# Mutational analysis of a minibinder against UvsY

## The starting design

The target is UvsY, and the binder is a helical miniprotein of 78 residues. All structures are predictions, and each effect on binding is inferred from the modelled interface, not measured.

Target sequence: MNLEDLKEEAKKDLPILNHEHMEQESFKNQIIKPKWLEYKTNFEQLLIMRRSEHQKLYREKWEYYGGKSDAKVYAARPFDIKVLKNDLQMYIQSDDEILELQNKIAYYELIIKYIEGVVKSIDNRGWDIRHAQDWKKFEAGMI

Starting design: SSFFSSLEADEEAIAEAIRIAQLNPDDRPLFRRLIAAGDDAFEKLQELYSSGEIDFSTYIRLFFALDALEVLERERRR

The binder lays its helix 4 along a largely helical face of the target. At one end, binder F56, Y59 and I60 cover a patch formed by target M1, D5, L6, E9 and Y39, while binder R61 pairs with target E38. In the middle, binder F63 and F64 reach target F43, L46 and Y108, and binder I20, A68, V71 and L72 surround target M49. Binder D67 and E70 form salt bridges with target R50. At the far end, binder R74, E75 and R78 pair with target E53, K56 and E60, respectively.

## The surface around target M49 and R50

The first design combines I20T, E70R, V71M and R74K, and predicted affinity falls sharply from that of the start. Binder E70 had bridged target R50 and K104, and arginine now brings a positive charge up against both. Binder T20 loses its hold on target M49, while M71 and K74 keep the main partners of the residues they replace. Repulsion is a plausible cause, though no mutation is isolated.

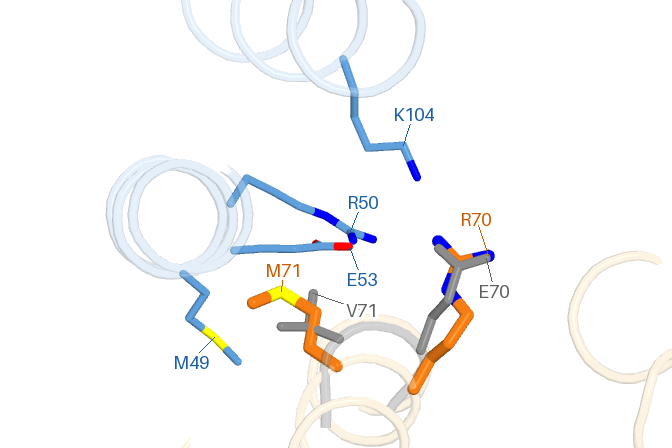
V71M and E70R near target M49, R50, E53 and K104, with old side chains in gray, new ones in orange and target residues in blue. Dashes in these pictures mark polar contacts in a single prediction; the text counts only contacts that most of the models share.

With Q22S, R61M, D67G and L72I, the predicted effect is strongly negative. Glycine gives up the links that binder D67 made to target L46, R50 and Y108, and it may also destabilize the helix. Binder M61 cannot pair with target E38, I72 only grazes target M49, and S22 loses a marginal contact. The binder shifts on the target, and the start remains the running best.

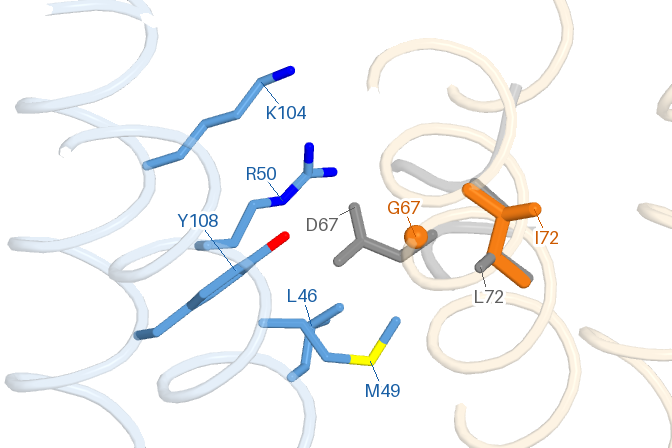
D67G and L72I with target L46, M49, R50 and Y108.

## The patch around target Y39

F56L is predicted to be helpful, and this design becomes the running best. Leucine touches the same target residues as phenylalanine: D5, L6, E9 and Y39. Nearby, binder S57 gains a hydrogen bond to target Y39, and binder I60 extends to target N42 and F43. Binder Y59 lets go of target D5, and binder F64 of target F43. The smaller side chain probably lets this end of the helix settle more comfortably.

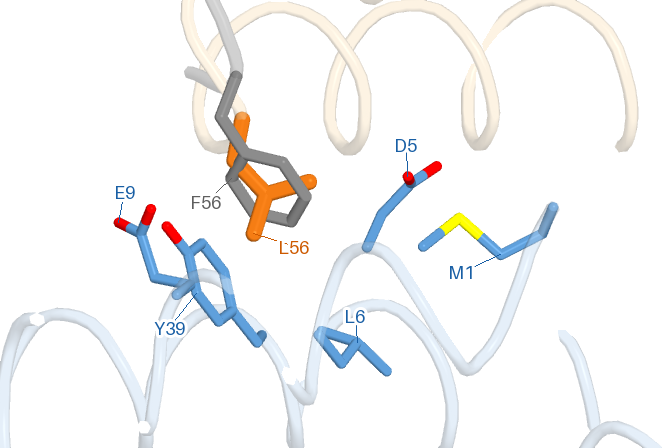
F56L among target M1, D5, L6, E9 and Y39.

## The charged end of helix 4

E75A is predicted to be harmless, but brings no gain and is not retained. The salt bridge to target K56 disappears, and alanine finds no replacement partner. Ion pairs at the edge of an interface compete with water and often contribute little, which may be the case here.

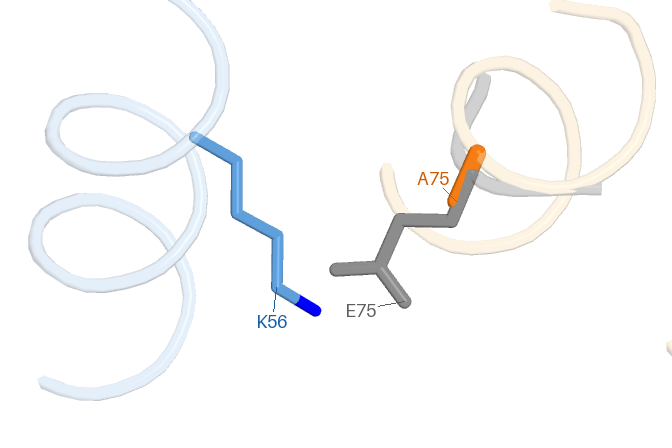
E75A beside target K56.

E75V likewise leaves predicted affinity about level with the running best. Valine rests against target K56 instead of pairing with its charge. Glutamate, alanine and valine thus perform similarly, suggesting that binder position 75 needs neither the charge nor the nonpolar contact.

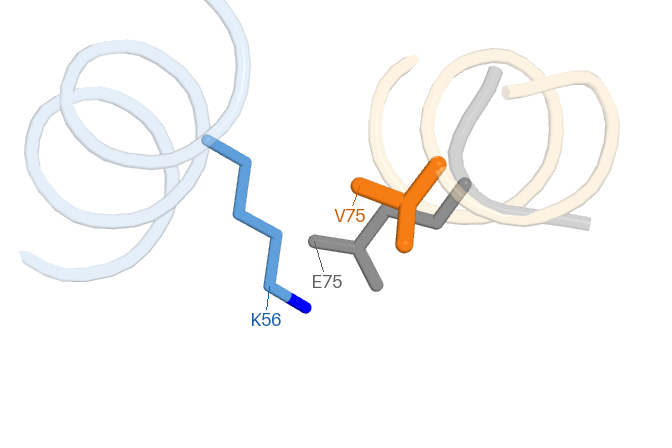
E75V beside target K56.

For R78D, the predicted effect is neutral, and arginine stays. The mutation replaces a salt bridge to target E60 with two neighbouring negative charges. As the last residue of the binder, position 78 is probably mobile and solvated enough to tolerate the mismatch.

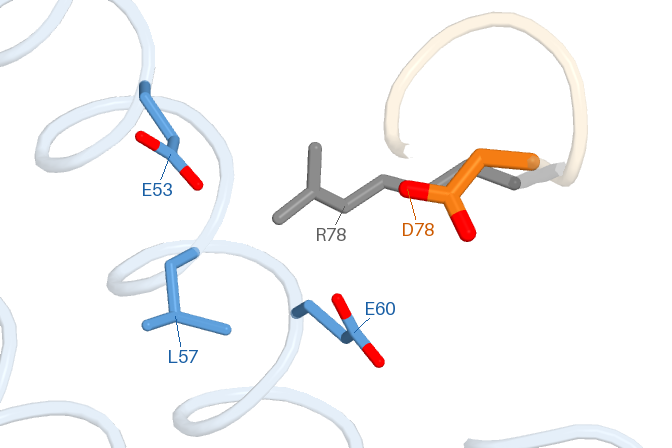
R78D with target E53, L57 and E60.

E70A also makes little predicted difference and is set aside. Alanine loses the salt bridges to target R50 and K104 and only brushes R50. Binder D67 still pairs with target R50, which may cushion the loss. Removing this acid is a milder change than reversing its charge, so the result leaves open whether E70R is harmful alone.

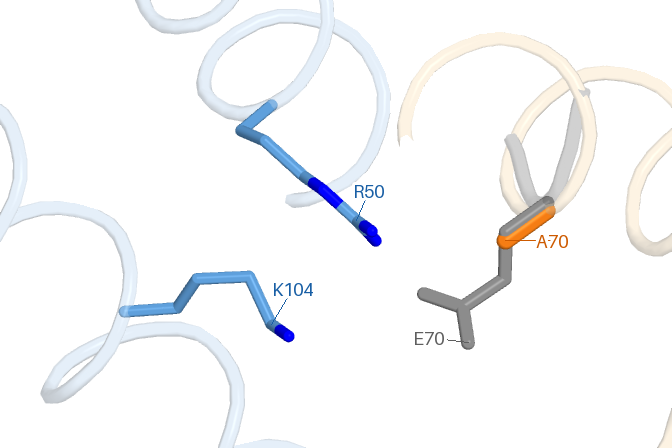
E70A near target R50 and K104.

## Along helix 4 and its neighbours

Y49M, S57L, R61N and R74Y together are predicted to be very harmful. On the binder, methionine 49 still touches target D5, but leucine 57 trades the hydrogen bond to target Y39 for nonpolar contact. Binder N61 and Y74 give up salt bridges to target E38 and E53, forming hydrogen bonds to target N42 and E60 instead. The new contacts apparently do not compensate, although the loss cannot be assigned to one position.

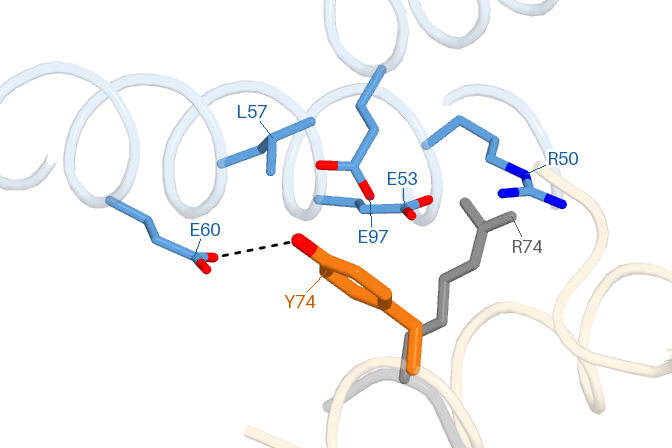
R74Y with target R50, E53, L57 and E60.

Predicted affinity falls with A68L. Leucine touches target M49 just as alanine did, but binder I20 loses contact with that methionine, and binder V71 with target E53. The added bulk appears to crowd out a neighbour without reaching any new partner.

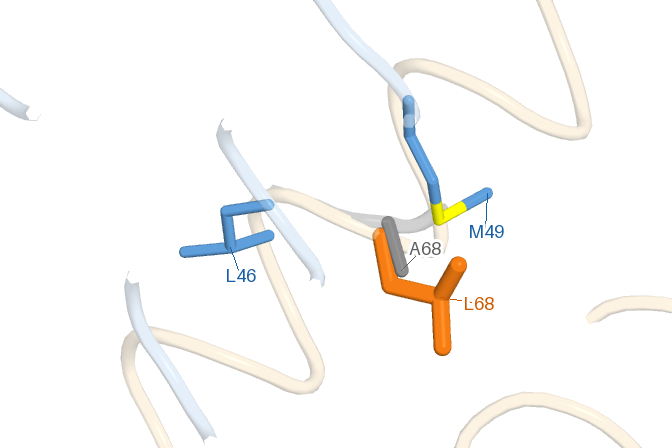
A68L beside target L46 and M49.

The next design carries F3Y, F64T, V71I and R74K, and predicted affinity rises. Binder T64 keeps contact with target N42 and L46 but not Q45, and I71 stays on target M49 and R50 while leaving E53. Binder K74 preserves the salt bridge to target E53, and residue 3 remains outside the interface.

Binder I20 now reaches target Q45, and binder L72 touches target M49. Removing the bulky ring at position 64 may let these neighbours close in, but the gain belongs to the set as a whole. All four mutations join F56L in the new running best.

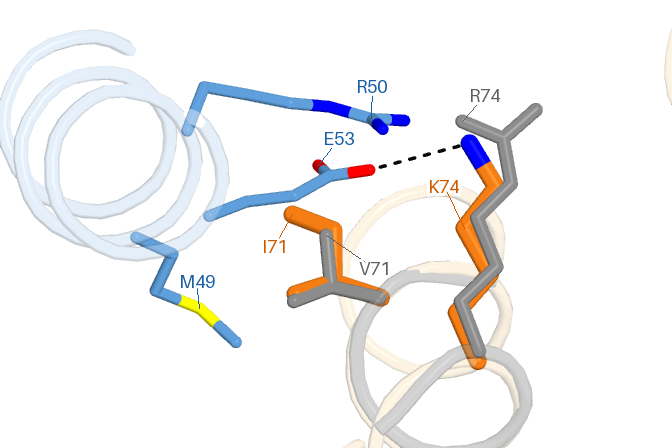
V71I and R74K with target M49, R50 and E53.

## The rim and centre of the binding face

R77A has a neutral predicted effect and is not carried forward. Neither arginine nor alanine at this binder position makes lasting contact with the target, consistent with the unchanged outcome.

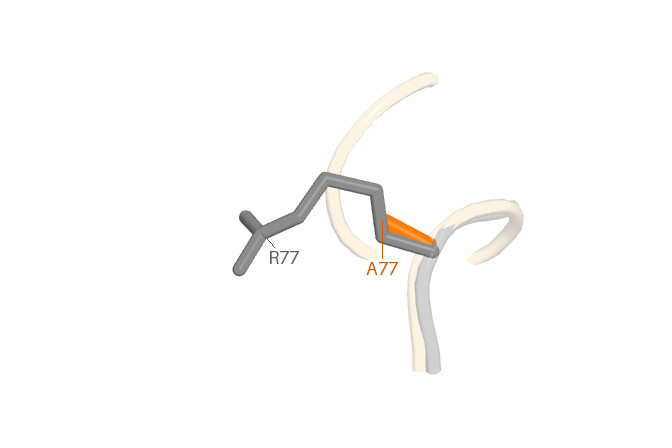
R77A, with no target residue near enough to be drawn.

Combining I20Q, A21V, D67E and E70Q makes predicted affinity fall steeply. Binder Q20 leaves target Q45 and M49, and V21 and Q70 make no persistent contacts. Binder E67 keeps the salt bridge to target R50 but loses the hydrogen bond to target Y108. Farther away, binder L56 and S57 lose their earlier interactions with target Y39. Since E70A was tolerated, the changes at 20 and 67 are likelier causes than the loss of charge at 70.

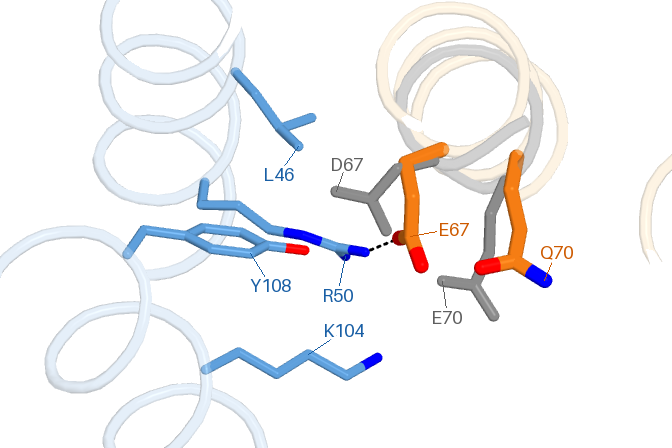
D67E and E70Q with target L46, R50, K104 and Y108.

The predicted effect of I20S, S57E, Y59K and I71D is also strongly negative. Binder D71 abandons the packing against target M49 and R50 and sits near the negatively charged target E53. Binder E57 similarly approaches target E38, and S20 no longer reaches target M49. Binder K59 gains a salt bridge to target D5 but loses the hydrogen bond to the backbone of target M1. Lost nonpolar cover and added repulsion probably both contribute.

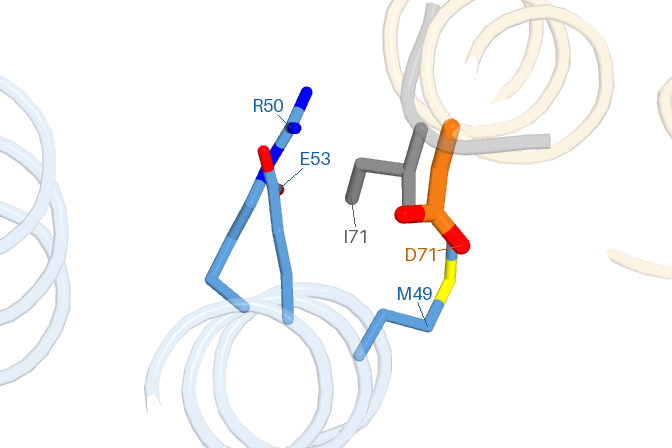
I71D with target M49, R50 and E53.

A design with S57I, R61L, D67N and A68L is predicted to be severely harmed. The complex cannot be modelled reliably, so its new contacts are unknown. The replaced binder residues had supplied a hydrogen bond to target Y39 and salt bridges to target E38 and R50. A68L was also unfavorable alone in an earlier background.

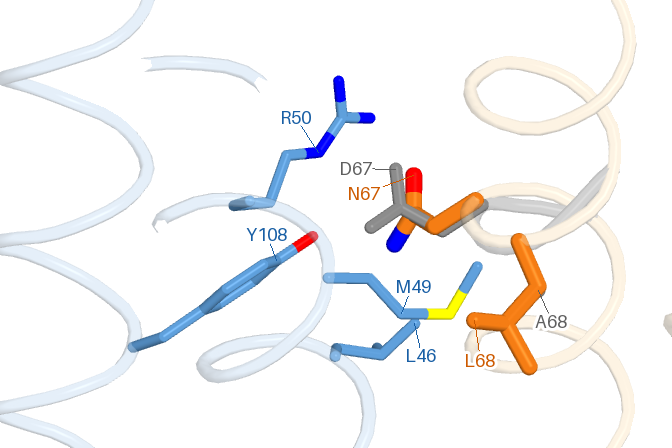
D67N and A68L, overlaid on the earlier design's pose, with target L46, M49, R50 and Y108.

With F63S, E70Q, K74E and R78M, predicted affinity falls far below the running best. The ring of binder F63 had spanned target M1, F43, L46 and Y108, whereas serine only skims M1. Binder E74 turns the salt bridge with target E53 into a repulsive pairing, Q70 keeps just a hydrogen bond to target R50, and M78 scarcely reaches target E60. Positions 70 and 78 tolerated other single mutations, so the lost ring and the reversed charge at 74 are the likelier causes.

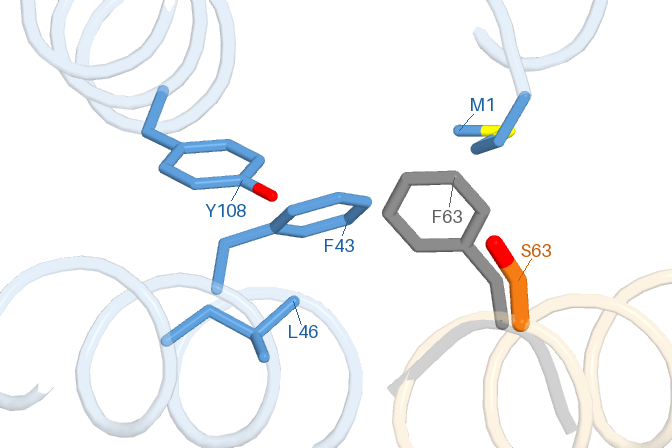
F63S with target M1, F43, L46 and Y108.

## Side chains facing target M49

I71T is predicted to be harmless, and the running best keeps isoleucine. Threonine still lies against target M49 and exchanges packing on target R50 for a hydrogen bond to it. Like valine and isoleucine, it is uncharged and branched close to the backbone, which may be why it fits.

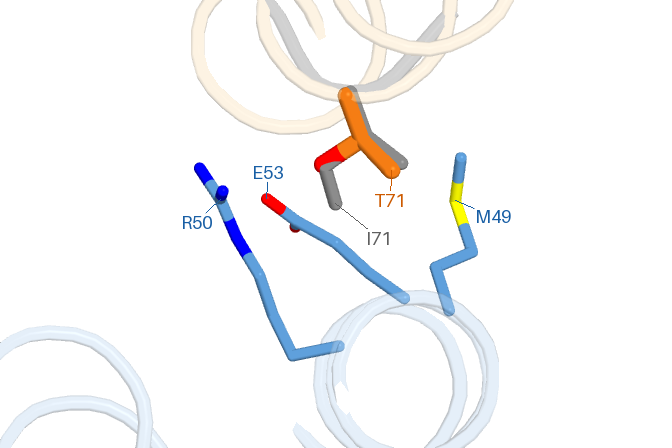
I71T with target M49, R50 and E53.

For A68W, the predicted effect is negative. Tryptophan reaches target Q45 and L46 as well as M49, but binder I20 loses target Q45 and M49, and binder L72 also comes away from M49. As with leucine, a larger residue at 68 seems to displace its neighbours, so broader contact from one side chain does not improve the whole interface.

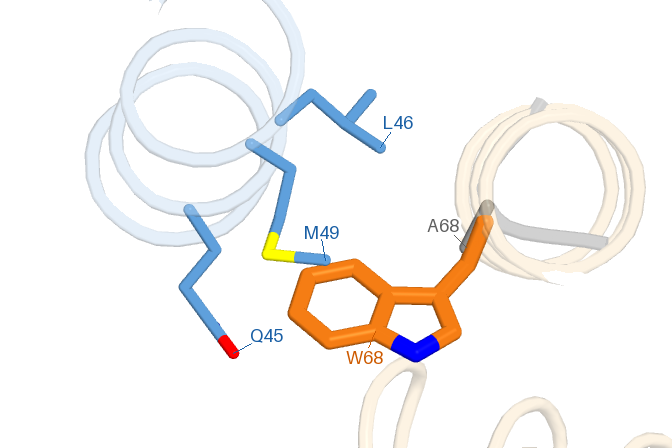
A68W against target Q45, L46 and M49.

## Helix 3 and target D5

Predicted affinity holds steady with Y49R, which is not adopted. Arginine forms a salt bridge with target D5, where tyrosine had simply rested against it, while binder Q46 loses its hydrogen bond to the same aspartate. One polar interaction may merely substitute for the other.

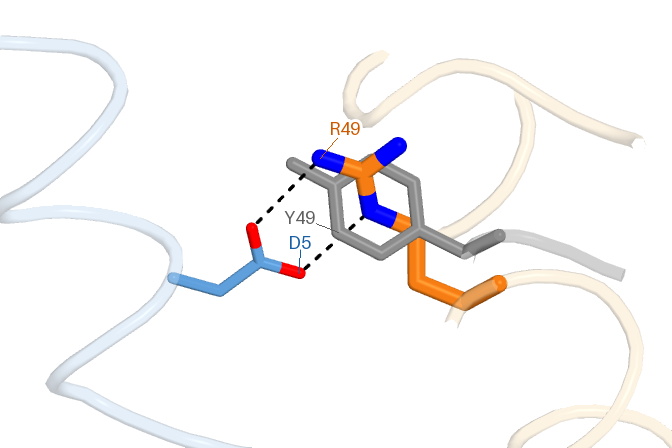
Y49R beside target D5.

Q46A is predicted to be harmless, with no gain over the running best. Alanine removes the hydrogen bond to target D5 and makes no contact of its own, suggesting that this peripheral bond contributes little.

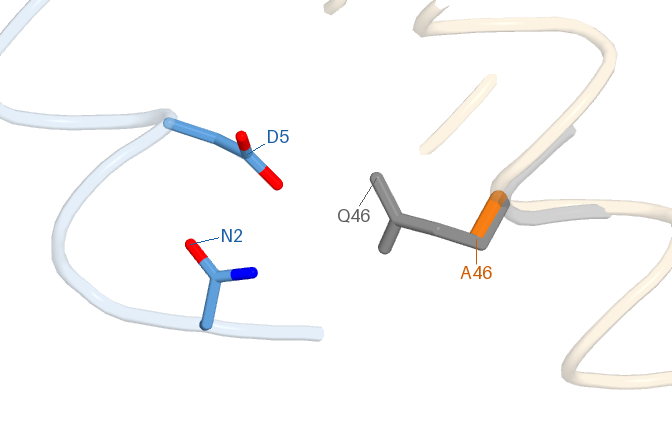
Q46A near target N2 and D5.

## The final design and what the target favors

The best design overall carries F3Y, F56L, F64T, V71I and R74K. Its interface is modelled with confidence, and its predicted affinity exceeds that of the start.

Final design: SSYFSSLEADEEAIAEAIRIAQLNPDDRPLFRRLIAAGDDAFEKLQELYSSGEIDLSTYIRLFTALDALEILEKERRR

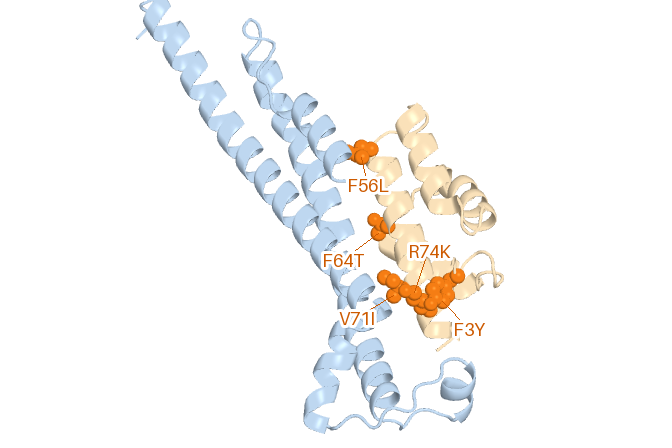
The final complex, with the target in pale blue, the binder in pale orange and the side chains that differ from the start as orange spheres.

The predictions favor a helix that sits closely on the nonpolar strip running from target M1 and Y39 through F43 and L46 to M49. On the binder, leucine is preferred to phenylalanine at 56, and I60 and the aromatic F63 fill the centre. Threonine is compatible with position 64. Around target M49, the favored arrangement is a small alanine at 68, flanked by nonpolar I20 and L72 and an uncharged, branched residue at 71.

The favored designs also keep binder D67 against target R50 and Y108, R61 against target E38, S57 against target Y39, and a positive residue at 74 against target E53. The case for these residues, as for I20 and F63, rests on contacts and combined mutations, and I60 is never varied.

Binder positions 46, 49, 70, 75, 77 and 78 each tolerate the single mutations tried, so their polar contacts, where present, appear individually dispensable. The predictions argue most directly against bulk at 68. More tentatively, they disfavor removing the nonpolar cover of target F43 and M49, placing a positive charge at 70 beside target R50 and K104, and placing acids at 57, 71 or 74 beside target E38 and E53.